The starting design was a 126-residue nanobody directed against a bacterial SnoaL-like domain-containing protein. All structures and binding outcomes described here were predicted computationally, and none was measured in an assay.

Target sequence: MTSKTPAAEPNDLGKYFIERANAGDVDGLVALYEPDAVLAFPPGNLATGHAEIREVYEQFLAAAPVLTPGRQHPVLVSNDLALTASTLTTGEVAVEIARRQPDGTWLWTLDQPVLIP

Starting design: EVQLVESGGGVVQPGGSLRLSCAASGFTDDLREVYWYRQAAGIERELIASIWDDIFKFYVKSVKGRFTISRDNSENTMYLQMNSLRAEDTGLYYCAKPAPDPKNAVTDGADFLDYWGQGTLVTVSS

In silico complex, binder last:
Amino acid sequence: MTSKTPAAEPNDLGKYFIERANAGDVDGLVALYEPDAVLAFPPGNLATGHAEIREVYEQFLAAAPVLTPGRQHPVLVSNDLALTASTLTTGEVAVEIARRQPDGTWLWTLDQPVLIP
Amino acid sequence: EVQLVESGGGVVQPGGSLRLSCAASGFTDDLREVYWYRQAAGIERELIASIWDDIFKFYVKSVKGRFTISRDNSENTMYLQMNSLRAEDTGLYYCAKPAPDPKNAVTDGADFLDYWGQGTLVTVSS
């Protein structure tokens, strides 16, 4: 079963990320991103588009990580763009830009998950 | 005084193997996050592999399946096993790590890495 529930609000993306990563759900993680999104992860690597993003998360999830939900910061919204950010329990700061889709749901278009390691 | 020293480079034929070492000295904190970069002539350094806390090993597409990163905690040494080498693998190979308190949060590739070795040269030629 693939978790592809769309994000009704920008901060749903971060919640789904944690749930899907802990479930080992690569398809569900990729589904959080626009088809042409850019992911800067791990540090020093840029993944562009679903295929490259999938490759990163396949390697990440192979380690069977256990992620604890962090603190989500207030969302900043302007028009169809939202800046989402969270501070993980380990201290890292993740920042993303989400874009509102034609159906009103949200997807990440830019993702910097280790802005402050 | 933290120091990283790479070794193990050399000349090898296509299809051959090399094992690079990255010896760390002077650290007072855990050596849990290490990056391998390579630099071919005329090209900027590129990330090829990284290891986070022995849990998350990452490889770029061009080396995945051929290179293996590992760590020997008892020797404070990281390794890069390079198999099935190709001519395009020729270059200067660096290990690098961030400081415990990063001095700069700039997102320009390798700018978060505070400590670098001097590099070890790998030449793949017939």

Numbering is sequential along each chain and follows no antibody scheme. In the binder's CDR2, W52 lay against target F41 and V114, while F56 and F58 reached both the strand at target P42 and the helix bearing Q59. Binder Y35, L47 and F112 covered target residues P43 to N45, and framework K64 formed a salt bridge with target E55. Each step made replacements in the binder and was compared with the template, the best design up to that point.

## Step 1: Y59T and G109S

Y59 in CDR2 made a backbone hydrogen bond to target Q59, and G109 in CDR3 grazed target G44. The variant was predicted to bind less strongly than the template. It had no reliable pose, so the cause remained unclear.

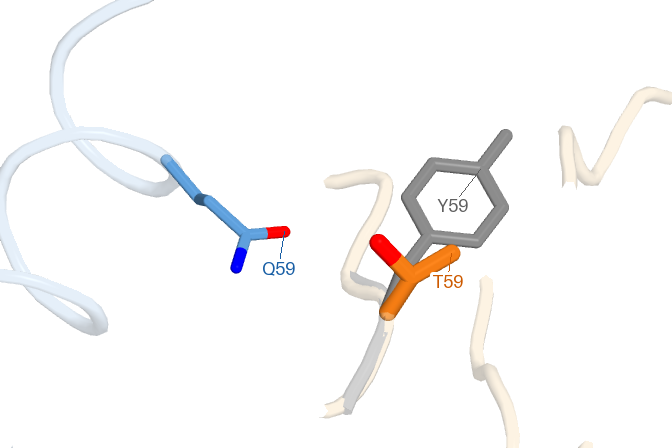
Y59T beside target Q59, with the old side chain in gray, the new in orange and the target in blue. The close-ups each come from a single predicted structure, whose polar contacts are dashed; the text counts only contacts that most of the models share.

## Step 2: K57Y and F58S

K57 in CDR2 only brushed target Q59, whereas F58 rested against target P42, N45, V56 and Q59. Together, the replacements were a large setback for predicted binding. The complex could not be placed with confidence. Loss of the phenyl ring was a plausible cause, although K57Y may have contributed.

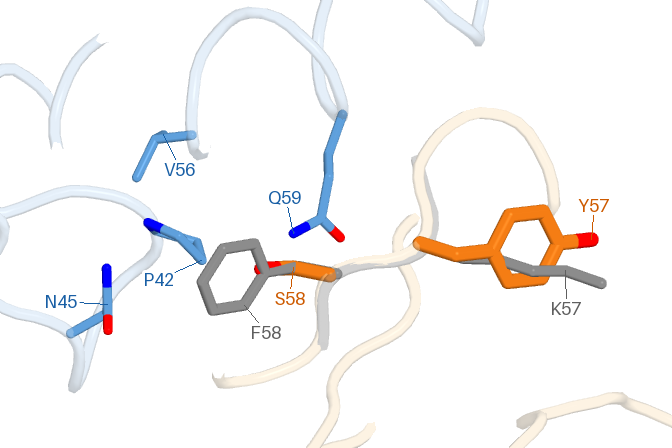
K57Y and F58S, overlaid on the template pose, with target P42, N45, V56 and Q59.

## Step 3: F58Y

This replacement added a hydroxyl to the same ring, between target P42 and V56. With it, binding was expected to be poorer. No dependable pose emerged; the site may lack room or a hydrogen-bond partner for the hydroxyl.

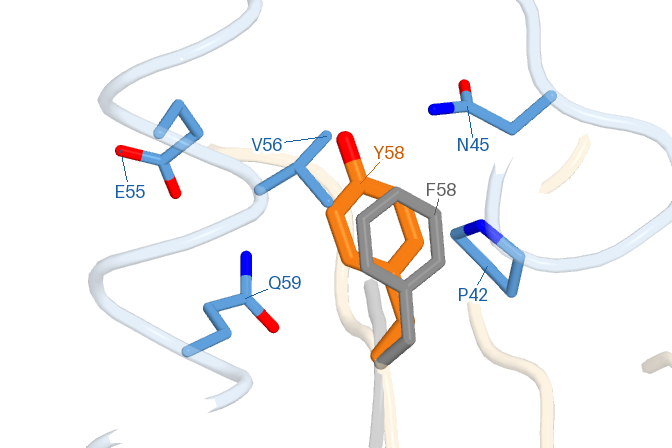
F58Y among target P42, N45, E55, V56 and Q59.

## Step 4: K57P

K57, in marginal contact with target Q59, sat between binder F56 and F58. The proline variant was predicted to bind far more strongly and became the template. P57 touched Q59 just as lightly, so its contacts did not explain the gain. Proline restricts the backbone and may have held the flanking rings in position.

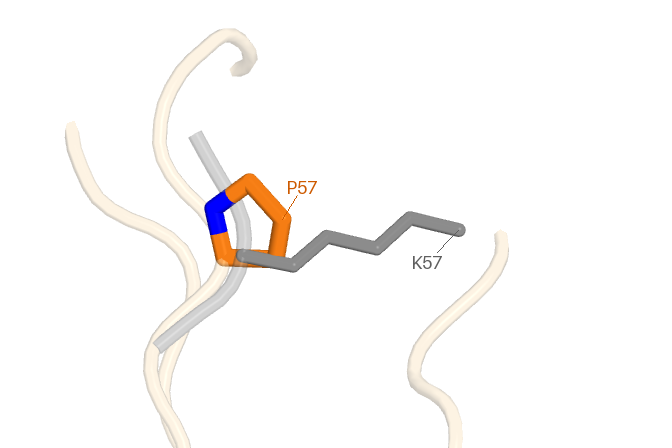
K57P, with no target residue near enough to draw.

## Step 5: D108V and F112S

In CDR3, D108 lay against target L46, and F112 against target P43 and G44. The pair proved a major setback for modelled binding. V108 only grazed target Q112 and S112 kept no stable contact, although binder A105 gained contact with target I116. Losing the original CDR3 packing probably outweighed that addition.

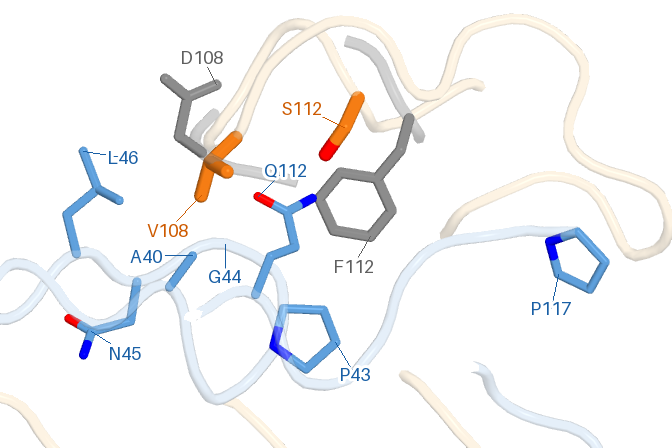
D108V and F112S with nearby target residues, including P43, G44, L46 and Q112.

## Step 6: W52Y and P57K

W52 contacted target F41, P43 and V114, and P57 skimmed target Q59. With both replaced, binding was expected to be much poorer. Y52 held no persistent contact, while K57 still skimmed Q59. The smaller ring may not span this hydrophobic patch, but reversing the favorable proline could itself account for much of the loss.

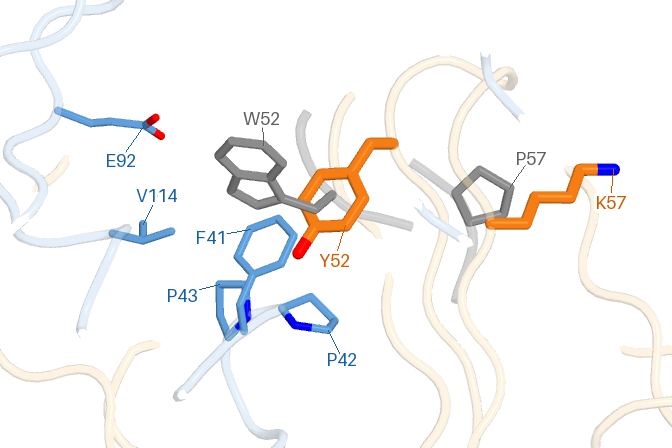
W52Y and P57K with target F41, P42, P43, E92 and V114.

## Step 7: F58N

A small polar amide replaced the ring that met target P42, N45, V56 and Q59. The variant was computed to bind far less strongly than the template. Its pose was uncertain, consistent with a need for hydrophobic bulk here.

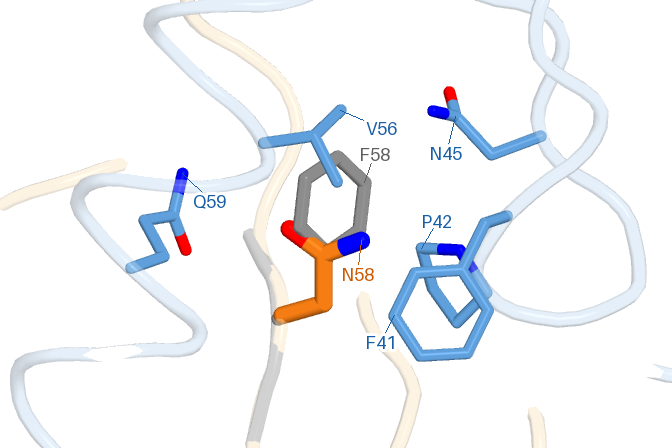
F58N, overlaid on the template pose, with target F41, P42, N45, V56 and Q59.

## Step 8: F112M

F112 covered the target loop at P43 and G44. Methionine was a setback for predicted binding. It retained P43 but lost G44, suggesting that a flexible chain covers this proline-glycine surface less well than a flat ring.

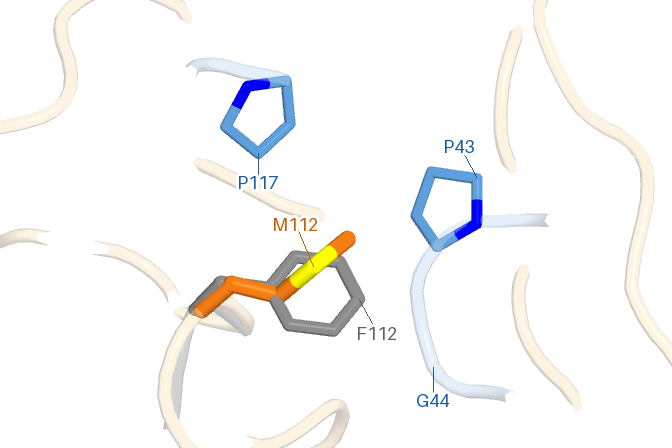
F112M with target P43, G44 and P117.

## Step 9: I55D and P102N

I55 in CDR2 lightly touched target A63, and P102 in CDR3 rested on target I116. Binding was expected to be better with these replacements, and both entered the template. D55 still grazed A63, while N102 just reached target P117. These sparse contacts did not explain the gain, and neither replacement was tested alone.

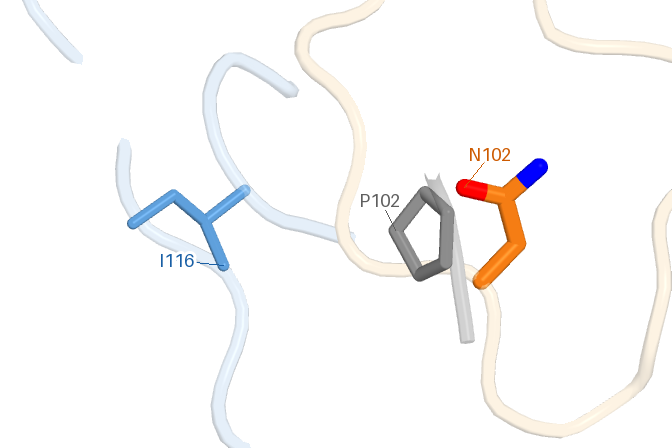
P102N beside target I116.

## Step 10: R32G

R32 in CDR1 had no lasting contact with the target. The variant was predicted to bind about as strongly as the template and was not carried forward. G32 was likewise unengaged, so the arginine appeared dispensable.

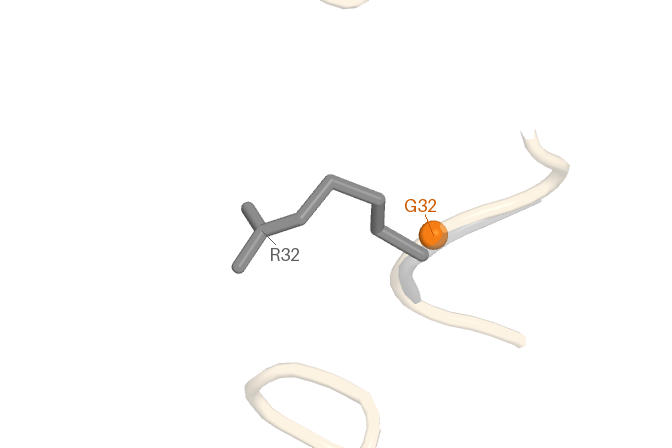
R32G, with no target residue within drawing range.

## Step 11: F112L

Leucine replaced the ring lying over target P43 and G44. This change impaired modelled binding. L112 made no stable contact, and binder V106 lost both its packing against target P43 and its backbone hydrogen bond to target Q112. The ring may therefore also help position the rest of CDR3.

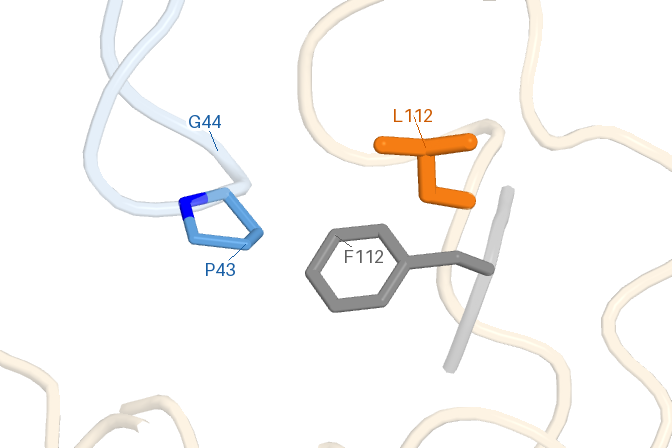
F112L with target P43 and G44.

## Step 12: R32Y and D101S

Neither R32 in CDR1 nor D101 in CDR3 consistently touched the target. With both replaced, binding was expected to be poorer. The new residues also stayed clear, but binder V106 lost its contacts with target P43, Q112 and P117, suggesting an indirect effect on the shape of CDR3.

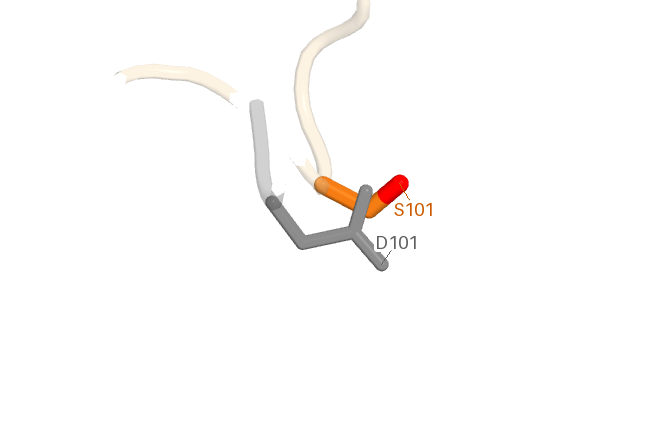
D101S, with no target residue close enough to show.

## Step 13: S50W and P57V

In CDR2, S50 brushed target P42 and P57 brushed target Q59. The variant was predicted to bind far less strongly than the template. No reliable pose was obtained. Crowding by tryptophan, loss of the proline's restraint, or both could have been responsible.

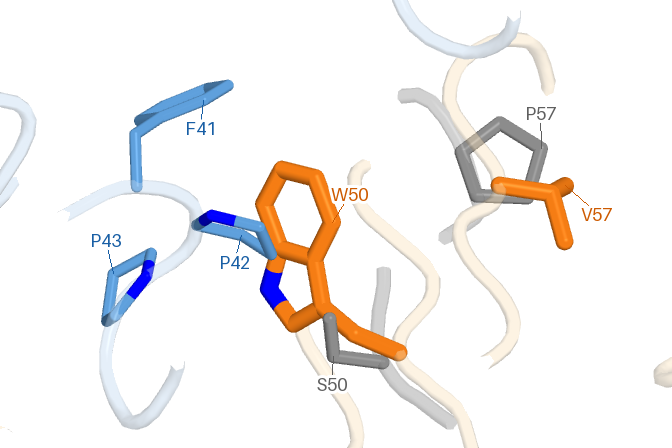
S50W and P57V with target F41, P42 and P43.

## Step 14: K103W and D108L

In CDR3, K103 donated a hydrogen bond to the backbone of target P117, and D108 met target L46. The pair was a severe setback for computed binding. Neither new residue held a contact, and binder V106 lost target Q112 and P117. The hydrophobic side chains apparently could not preserve the arrangement supported by the charged ones.

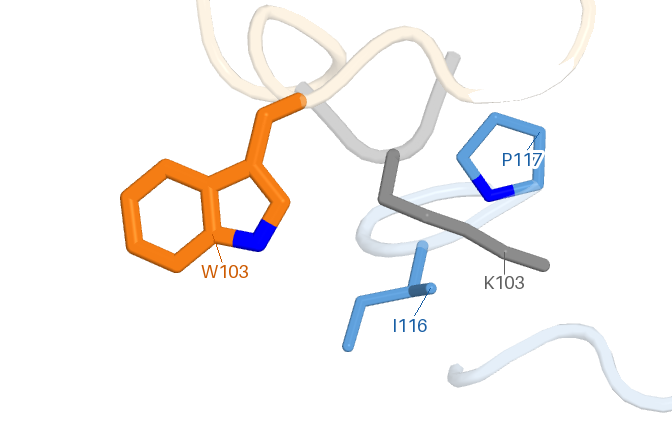
K103W beside target I116 and P117.

## Step 15: F56S and F58S

F56 lay against target F41, P42, Q59 and F60, and F58 extended this packing to target N45 and V56. With two serines, binding was expected to be far poorer. The pose became uncertain, probably because much of the hydrophobic interface had been removed.

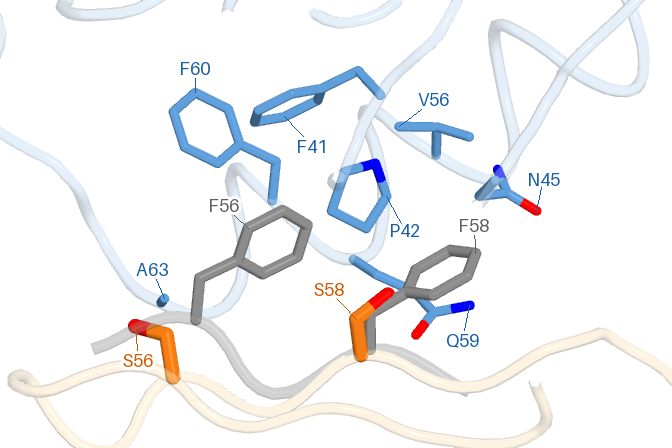
F56S and F58S, overlaid on the template pose, with target residues including F41, P42, V56, Q59 and F60.

## Step 16: F58M and N102Y

F58 sat between the target's strand and helix, while N102 grazed target P117. The variant was modelled as binding much less strongly than the template. It could not be placed reliably. Methionine may be a poor substitute for the flat ring, though its effect was not separated from that of N102Y.

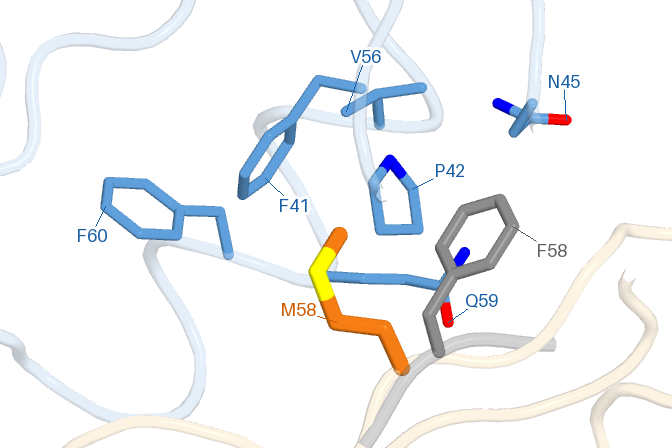
F58M among target F41, P42, N45, V56, Q59 and F60.

## Step 17: D55W and A99D

D55 scarcely reached target A63, and A99 in CDR3 had no regular contact. The pair improved predicted binding and was carried into the template. W55 spread over target F60, A63 and P65, while D99 remained unengaged. The added hydrophobic packing offered a plausible explanation, but an indirect contribution from D99 could not be excluded.

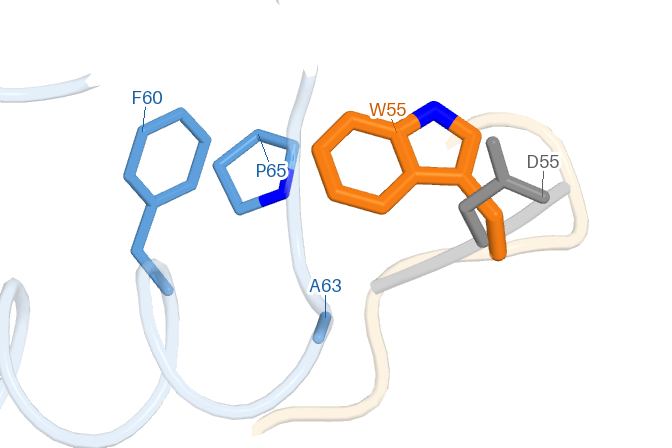
D55W with target F60, A63 and P65.

## Step 18: F56S and V106N

F56 contacted target F41, P42, Q59 and F60, and V106 in CDR3 rested on target P117. With these replacements, binding was expected to be much poorer. S56 hydrogen-bonded to the backbone of target A63 and binder T107 gained target P43, but N106 held no contact and binder W55 lost its packing on A63. The new interactions apparently did not compensate for the lost nonpolar packing.

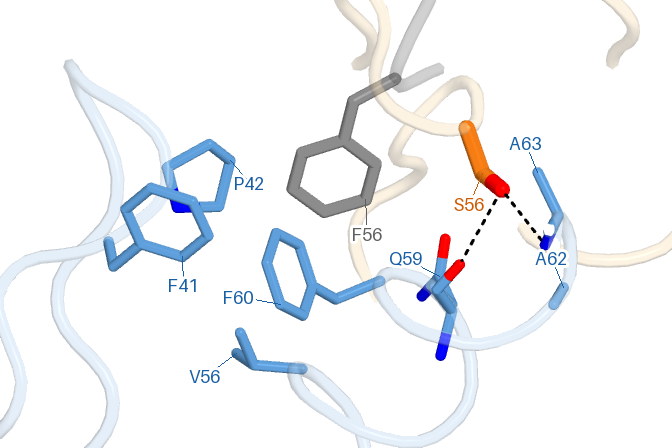
F56S with target residues including F41, P42, Q59, F60 and A63.

## The final design and the target's preferences

The best design of the series carried I55W, K57P, A99D and P102N. It had a confidently modelled interface and was predicted to bind far more strongly than the starting design.

Final design: EVQLVESGGGVVQPGGSLRLSCAASGFTDDLREVYWYRQAAGIERELIASIWDDWFPFYVKSVKGRFTISRDNSENTMYLQMNSLRAEDTGLYYCAKPDPDNKNAVTDGADFLDYWGQGTLVTVSS

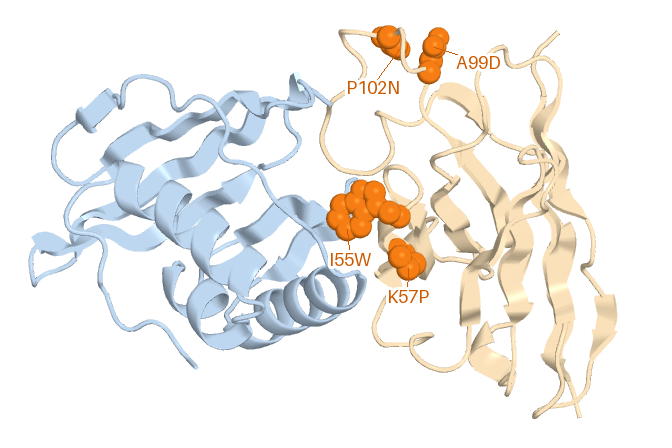
The final complex, with the target in pale blue, the binder in pale orange and side chains differing from the start as orange spheres.

The predictions favored an aromatic CDR2 face: W52 against target F41, P43 and V114, and F56 and F58 between target P42 and the neighboring helix. Phenylalanine was preferred at binder position 58, even over tyrosine, with proline beside it at 57. Tryptophan at 55, introduced together with D99, extended this face to target F60, A63 and P65.

In CDR3, phenylalanine at 112 suited target P43 and G44 better than methionine or leucine, and V106 supplied a nonpolar contact with target P117. Binder Y35 and L47 retained their packing, Y59 its backbone hydrogen bond, and K64 its salt bridge with target E55.

The predictions argued against small or polar residues in place of the interface rings. They also disfavored paired replacements that introduced bulk at binder position 50 or removed the charged CDR3 residues D101, K103 or D108, although those effects were not isolated.